# Maturing a Nanobody Against ApaG, One Substitution at a Time

The target is the protein ApaG from Burkholderiales, and the binder is a nanobody. Residues are numbered sequentially along each chain.

Target sequence: MQSPAFDIHVQTAYLADQSAPEREIFAFSYTITIVNCGDAPAQLIARHWKIEDERGPQDEVRGLGVVGQQPLLRPGERFEYSSGCRLRSDTGSMEGSYRFVTEAGEAFDVPVPRFVMHAAQSGGHRVLH

Starting nanobody: QVQLQESGGGLVQPGGSLRLSCAASGRTFSRYGMGWFRQAPGKGREFVASISASGAMFDYTDSVKGRFTISRDNAKNTMYLQMNNLKPEDTATYYCARSKSRGTNFGPSDYTHWGQGTQVTVSS

A model of the two together, with the target as the first chain:
């Protein structure tokens, strides 16, 4: 009996050159590293994302694979990819899951805990009293 | 039925820029993800970029990351592709497409409606 176990690591970056704060466009990249820490191979089949900003839910998407791939990850193997999003506010979050399938055909979801995206600077002003 | 019309293609020198537009008919534009594909002579359609229904999610093929920017304006029923630092290998017919879902998608089979294409030629 094998127990799939996956570690998910997320790094984000604010993309100032693709943002327009005066038009409420805040672009971010996120880089996700997926590591099979378990005893059995599994193939990433699909992704599910929920995206929120300060005004609440902004989008929810489902799709096959990640960046056009459905990697098979053997024990100890990793897969890293980057993708992007645009929020309506300088702060927001994403959470979701990846659907995997074992070689025996059993499907399971690996959660991606909520991660926060925050622009490097909300504005270049000072508050004076 | 939904119709998609590309515009903005042309001849440009290496290092130049073009902005493609894709105008969509109908009232459902904002409910679906959109994408750009390209096809060079003798090749299949290659994924270039995709954008979710709200515009919140986007993805690019590796060869255009940092050079191309996909965007959409749902009030105008229009999607855009800003192409900077163009290279000869970017020469192709560019197609816009509407996804069957709200999200970003990568394969041609994930798209249900296609434009007629606009030619982009990058040569000295």
């Amino acid at each position: 009996m094998q127990s799939p176990a996956f570690d998910i690591h997320v790094q984000t970056a604010y993309l100032a050159d693709q943002s327009a704060p005066e038009r409420e466009i805040f672009a971010f990249s996120y880089t996700i590293t997926i590591v099979n820490c378990g005893d059995a191979p599994a193939q990433l089949i699909a992704r599910h994302w929920k995206i929120e900003d300060e005004r609440g839910p902004q989008d929810e998407v489902r799709g096959l694979g990640v960046v056009g791939q459905q990697p098979l990850l053997r024990p100890g193997e990793r897969f890293e990819y980057s993708s992007g999003c645009r929020l309506r506010s300088d702060t927001g979050s994403m959470e979701g899951s990846y659907r995997f399938v074992t070689e025996a055909g059993e499907a399971f979801d690996v959660p991606v805990p909520r991660f926060v995206m925050h622009a490097a600077q909300s504005g270049g002003h000072r508050v004076l009293h | 039925q939904v119709q998609l019309q590309e515009s903005g293609g042309g001849l440009v020198q290496p290092g130049g820029s073009l902005r493609l537009s894709c105008a969509a008919s109908g009232r459902t534009f904002s409910r679906y993800g959109m994408g750009w594909f390209r096809q060079a002579p003798g090749k299949g359609r290659e994924f270039v970029a995709s954008i979710s229904a709200s515009g919140a999610m986007f993805d690019y093929t590796d060869s255009v990351k940092g050079r191309f920017t996909i965007s959409r304006d749902n009030a105008k029923n229009t999607m855009y592709l800003q192409m900077n630092n163009l290279k000869p290998e970017d020469t192709a017919t560019y197609y816009c497409a509407r996804s069957k879902s709200r999200g970003t998608n990568f394969g041609p089979s994930d798209y249900t409606h296609w434009g007629q294409g606009t030619q982009v030629t990058v040569s000295s």

Every structure and every change in binding described here was computed, not measured in a laboratory.

## Trial 1: I51Y and F58W

The first trial changed two CDR2 residues of the starting nanobody, I51Y and F58W. The pair ranked far worse, so the starting design remained the best design so far. Binder Ile51 had only brushed target Arg86. Binder Phe58 had done much more: its ring lay against target Gly84, Cys85 and Arg86, while its backbone hydrogen-bonded to Ser83 and Gly84. With both substitutions the model gave no reliable placement, so the new contacts cannot be read. Both new side chains are larger, and the added bulk may have been hard to fit, but the trial does not show which one did the harm.

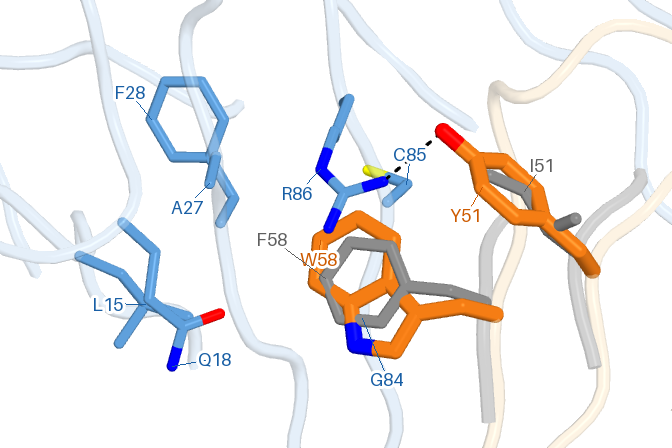
Close-up of I51Y and F58W near target residues Phe28, Gly84, Cys85 and Arg86, with the old side chains in gray, the new ones in orange and the target's residues in blue. These views use one predicted model apiece and draw its polar contacts as dashes; the discussion ignores those that don't recur across predictions.

## Trial 2: G55T and F58M

Next came G55T and F58M, again both in CDR2. Predicted affinity fell steeply, and the starting design was kept. Binder Gly55 had made only slight contact with target Arg86, whereas binder Phe58 was the aromatic anchor over Gly84, Cys85 and Arg86. Methionine is nonpolar too, but it is flexible and has no ring, which may make it a poor stand-in for phenylalanine. That is only an inference: the modelled placement was again unreliable, and the threonine may have contributed.

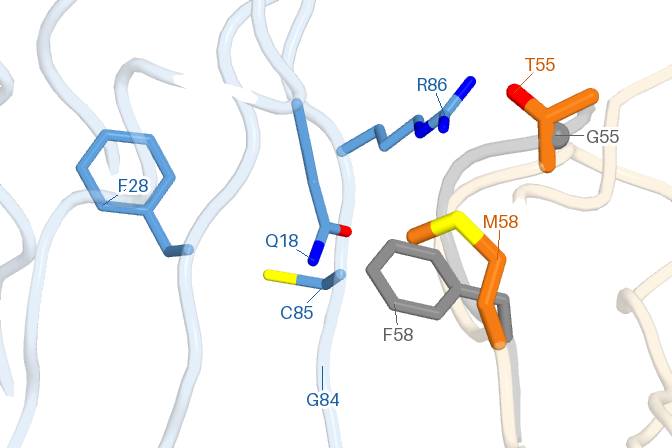
Close-up of G55T and F58M beside target residues Phe28, Gly84, Cys85 and Arg86.

## Trial 3: S101P and R102Y

This trial moved to CDR3 with S101P and R102Y. The variant ranked worse, and the starting design stayed in place. Binder Ser101 had barely met target Arg62, and Pro101 held no lasting contact. Binder Arg102 had formed a salt bridge with target Asp59; Tyr102 only grazed Glu60, Val61 and Arg62. A few contacts appeared elsewhere, including one between binder Phe106 and target Arg47, but they did not rescue the prediction. Tyrosine carries no positive charge to pair with the aspartate, a likely reason for the decline, though the proline was never tested alone.

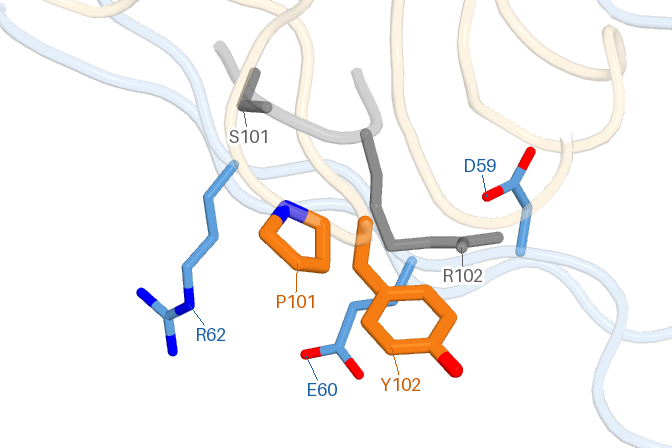
Close-up of S101P and R102Y near target residues Asp59, Glu60 and Arg62.

## Trial 4: A56L and F58R

A56L and F58R returned to CDR2. The two substitutions were predicted to destabilize the complex severely, and the starting design was retained. Binder Ala56 had rested on target Gln58 and shared a backbone-to-backbone hydrogen bond with Arg86. Binder Phe58 had been in its usual place against Gly84, Cys85 and Arg86. The model could not place the variant dependably. Arginine puts a positive charge where a nonpolar ring had been, close to the target's own Arg86, which may be unfavorable. The effect of leucine at position 56 remains unknown.

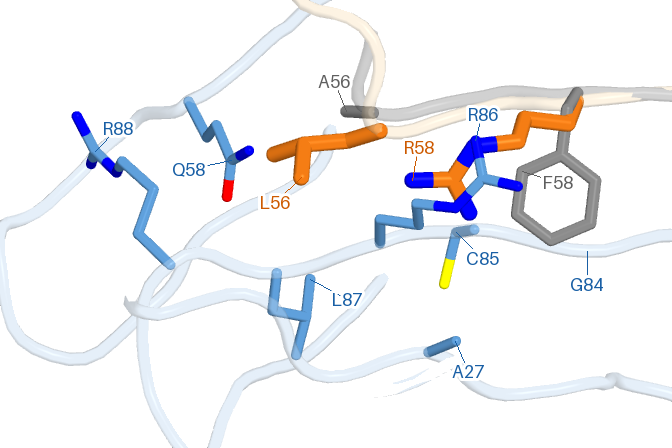
Close-up of A56L and F58R, laid onto the earlier design's pose, with target residues Gln58, Gly84, Cys85 and Arg86.

## Trial 5: N105E and G107Y

Two CDR3 positions without steady target contacts were changed together, N105E and G107Y. Predicted binding was about the same, and the starting design was carried on. Glu105 touched target Gly63 and Leu64 only lightly. Tyr107 gained more, resting on Gly68 and hydrogen-bonding to its backbone through the side chain. Meanwhile, binder Met57 lost its contact with target Tyr30. The gain and the loss may have offset each other, a reminder that a new contact need not improve the whole.

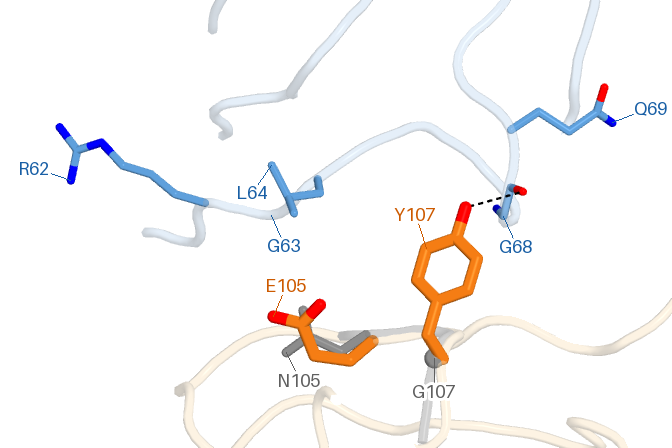
Close-up of N105E and G107Y near target residues Gly63, Leu64 and Gly68.

## Trial 6: A56M

A56M was a single CDR2 substitution. Predicted affinity rose by a large margin, and Met56 became part of the best design so far. Binder Ala56 had reached only target Gln58; Met56 covered both Ile51 and Gln58 while keeping the backbone-to-backbone hydrogen bond with Arg86. The longer nonpolar side chain probably helped by burying more surface. The improvement came despite two losses elsewhere: binder Ser52 no longer hydrogen-bonded to target Asp59, and binder Met57 no longer touched Val61.

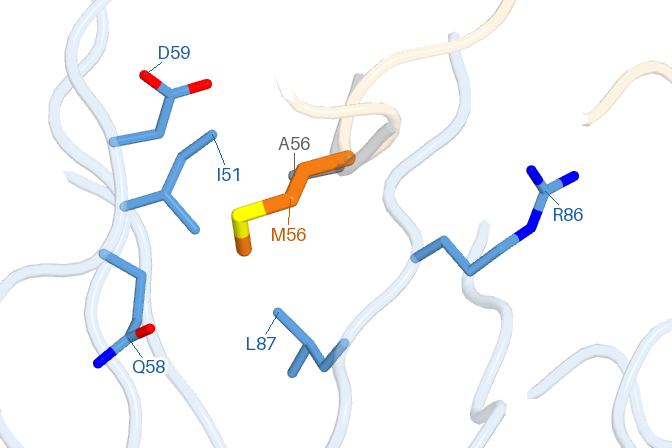
Close-up of A56M beside target residues Ile51, Gln58 and Arg86.

## Trial 7: F58Y and R102L

With Met56 in place, F58Y in CDR2 was combined with R102L in CDR3. The variant ranked worse and was set aside. Tyr58 still lay against target Gly84, Cys85 and Arg86, and its side chain added a hydrogen bond to the backbone of Cys85, though the backbone bond with Gly84 was lost. Leu102 could not replace the salt bridge between binder Arg102 and target Asp59, and merely touched Glu60. Losing that charge pair is a plausible cause, but the tyrosine's share cannot be separated.

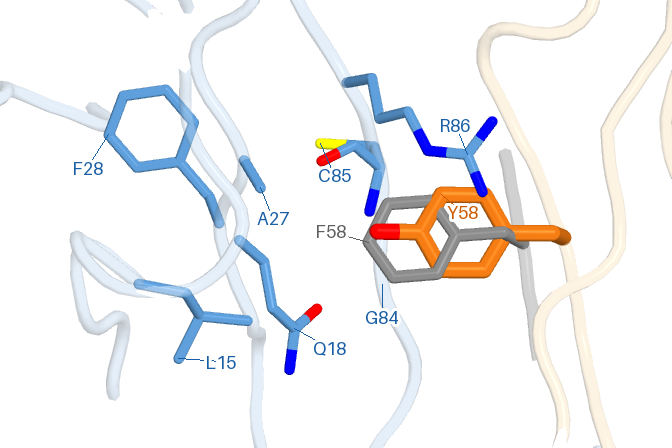
Close-up of the F58Y substitution near target residues Phe28, Gly84, Cys85 and Arg86.

## Trial 8: I51E and N105E

I51E in CDR2 was paired with N105E in CDR3. The pair was predicted to stabilize the complex, and both substitutions were carried forward. Where binder Ile51 had only skimmed target Arg86, Glu51 formed a salt bridge with it. Binder Gly55 also gained a backbone hydrogen bond to Arg86. Glu105, like the asparagine before it, had no steady contact. The new pairing of opposite charges at Arg86 is the likeliest source of the gain, although neither substitution was tried alone.

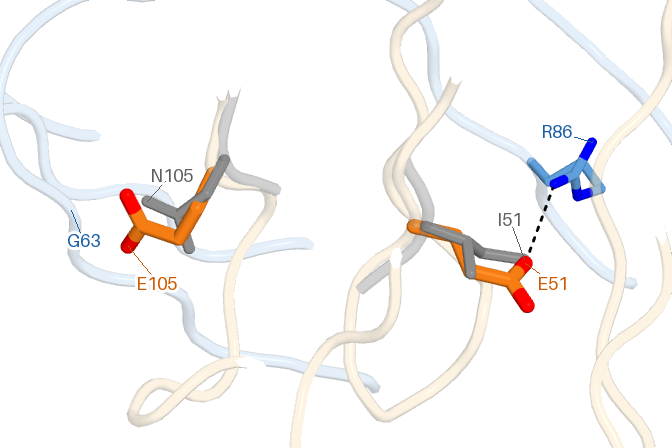
Close-up of I51E and N105E near target residues Gly63 and Arg86.

## Trial 9: F58W

F58W was now tried by itself in CDR2. It ranked far worse, leaving the best design so far unchanged. The listed contacts do not explain this. Trp58 kept the neighbors of binder Phe58, namely target Gly84, Cys85 and Arg86, and added Leu15 and a backbone hydrogen bond to Ser83. Tryptophan is larger than phenylalanine, so strain in fitting it is possible, but the contacts do not show it. The trial does establish that tryptophan at this position is predicted to be harmful on its own.

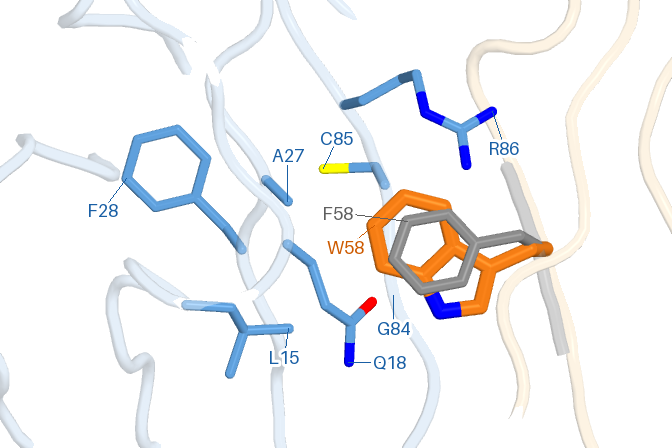
Close-up of F58W beside target residues Leu15, Gly84, Cys85 and Arg86.

## Trial 10: T104S and F106L

T104S and F106L both fell in CDR3. Together they ranked better and joined the best design so far. Binder Thr104 had hydrogen-bonded to target Arg47 through both backbone and side chain; Ser104 kept only the backbone bond. Leu106 still rested on Val67 but gave up Phe106's contact with Gly68. What appeared instead was a salt bridge between binder Glu105 and target Arg47. That attraction between opposite charges may account for the gain, but the trial does not reveal which substitution allowed it.

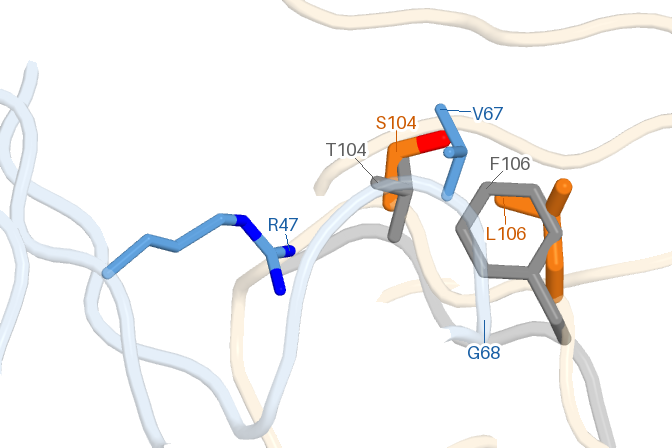
Close-up of T104S and F106L near target residues Arg47, Val67 and Gly68.

## Trial 11: M57D and D59T

Two more CDR2 residues were changed, M57D and D59T. Predicted binding was far weaker, and the variant was dropped. Binder Met57 had filled a largely nonpolar area formed by target Tyr30, Trp49, Ile51, Val61 and Met94. Asp57 kept only a hydrogen bond to Tyr30. Thr59, by contrast, preserved the hydrogen bond that binder Asp59 had made to target Ser83. Placing a charged side chain in nonpolar surroundings was probably costly, though the threonine cannot be cleared of blame.

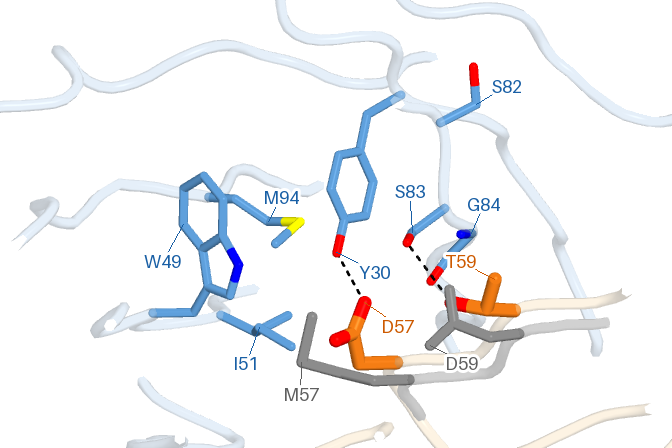
Close-up of M57D and D59T with target residues Tyr30, Trp49, Ile51, Ser83 and Met94.

## Trial 12: D59Y

D59Y tested that second CDR2 position alone. The variant ranked worse, so binder Asp59 was kept. Asp59 had hydrogen-bonded to target Ser83. Tyr59 instead lay against Ser83 and Val67, gaining surface contact but losing the hydrogen bond. The small polar interaction may have been worth more here than the larger aromatic surface.

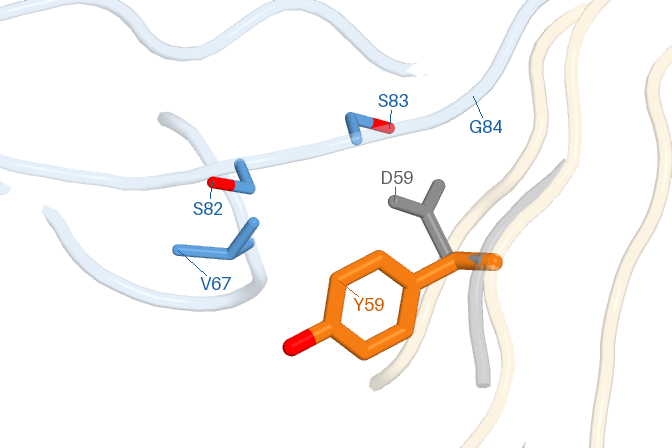
Close-up of D59Y near target residues Val67, Ser82, Ser83 and Gly84.

## Trial 13: E51D and F58A

E51D and F58A were made together in CDR2. They were predicted to destabilize the complex strongly, and neither was kept. Asp51 retained the salt bridge with target Arg86, so that charge pair was not lost. Ala58 was a greater change: it only grazed Ser83, Gly84 and Arg86, and the backbone hydrogen bonds of binder Phe58 disappeared. Losing the large nonpolar ring is the likelier problem, although the shorter acid at position 51 was not tested separately.

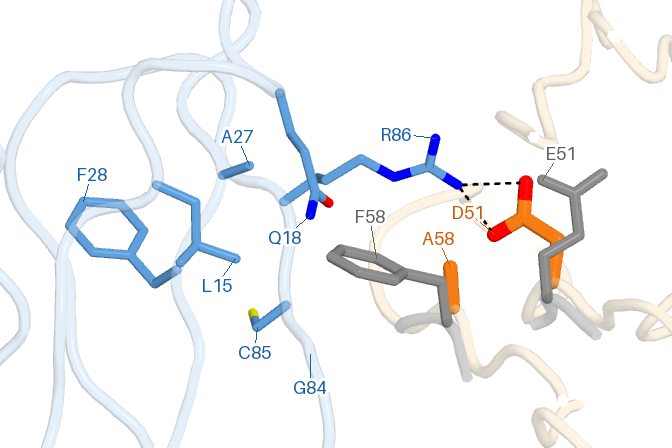
Close-up of E51D and F58A near target residues Phe28, Gly84, Cys85 and Arg86.

## Trial 14: S104I

S104I altered one CDR3 residue. Predicted affinity fell sharply, and Ser104 stayed. The backbone hydrogen bond to target Arg47 survived in Ile104, so its loss cannot be the explanation. Farther away, binder Asp59 lost its hydrogen bond to target Ser83. Isoleucine is bulkier and nonpolar, which may suit this position poorly, but the contacts only partly account for so large a drop.

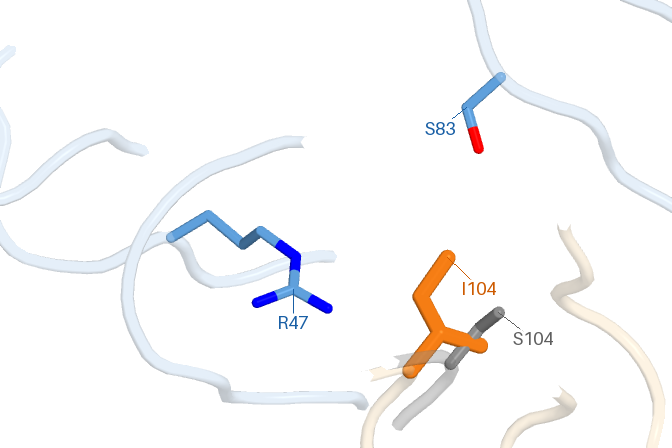
Close-up of S104I near target residues Arg47 and Ser83.

## Trial 15: G55A

G55A added a single methyl group in CDR2. Predicted binding was about the same, and the best design so far was left as it was. Ala55 kept the backbone hydrogen bond to target Arg86. Nearby, binder Phe58 gained contact with target Ala27 but lost its backbone hydrogen bond to Ser83. Such a small side chain was apparently tolerated without bringing a benefit.

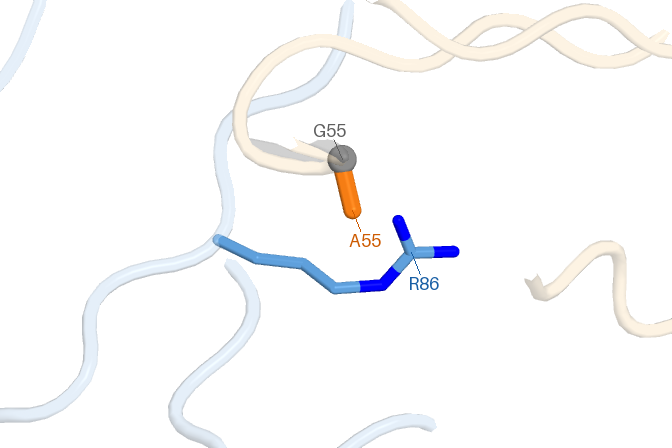
Close-up of G55A beside target residue Arg86.

## Trial 16: S104L and L106F

S104L and L106F were combined in CDR3. The variant ranked far worse and was rejected. Leu104 kept the backbone hydrogen bond to target Arg47, and Phe106 touched both Val67 and Gly68. However, the salt bridge between binder Glu105 and target Arg47 was gone. Its loss may have contributed, as may a bulky nonpolar residue at position 104; the effect of Phe106 remains unresolved.

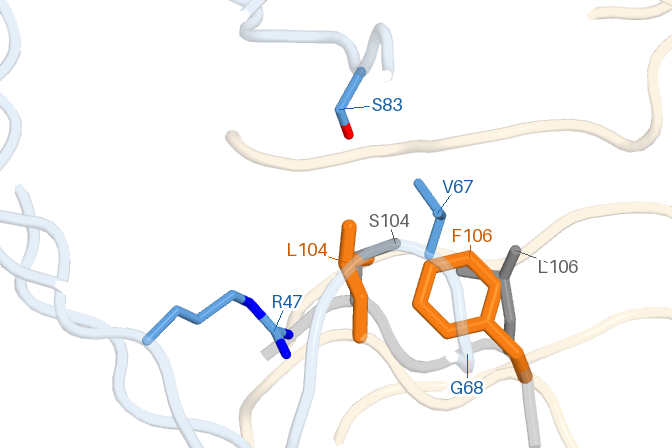
Close-up of S104L and L106F near target residues Arg47, Val67 and Gly68.

## The overall best design

The best design overall was the one reached with T104S and F106L. It combined I51E, A56M, T104S, N105E and F106L, and ranked far better than the starting nanobody.

Final nanobody: QVQLQESGGGLVQPGGSLRLSCAASGRTFSRYGMGWFRQAPGKGREFVASESASGMMFDYTDSVKGRFTISRDNAKNTMYLQMNNLKPEDTATYYCARSKSRGSELGPSDYTHWGQGTQVTVSS

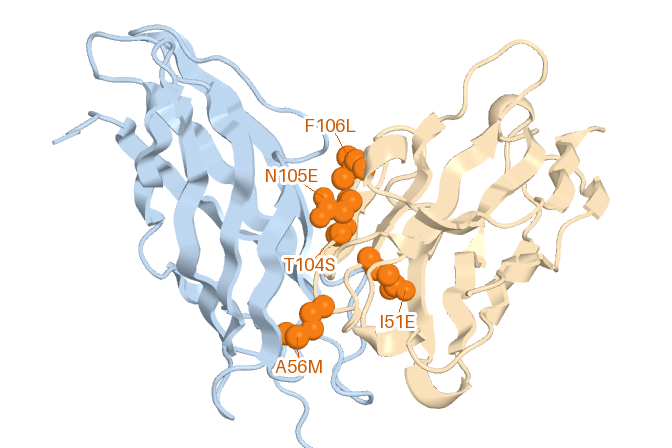
The whole final complex, with the target in pale blue, the nanobody in pale orange and the side chains that differ from the start as orange spheres.

## What this target wants from a binder

The predictions favor a CDR2 that combines nonpolar contact with well-placed charge. Position 58 favors phenylalanine: tryptophan alone was harmful, and every variant containing methionine, arginine, tyrosine or alanine there also ranked worse, though those came with other changes. Position 56 favors methionine, which reaches target Ile51 and Gln58. Position 57 appears to need a nonpolar side chain among Tyr30, Trp49, Ile51, Val61 and Met94; aspartate did badly there, but alongside another change.

Charge should answer charge. An acid at position 51 can pair with target Arg86, and glutamate at 105 can pair with Arg47, though neither benefit was isolated. Arg102 suits target Asp59, and both variants that removed it ranked worse, each with a second substitution. At position 59, aspartate's hydrogen bond to Ser83 is favored over tyrosine's broader contact.

Position 104 favors a small polar residue; isoleucine alone was strongly unfavorable, and leucine failed in combination. Leucine at 106 belongs to the best design, but its own contribution is unproven. Position 55 tolerates alanine without gaining from it. Above all, the predictions advise against judging a substitution by its contacts alone: tryptophan at 58 touched more of the target and still ranked far worse.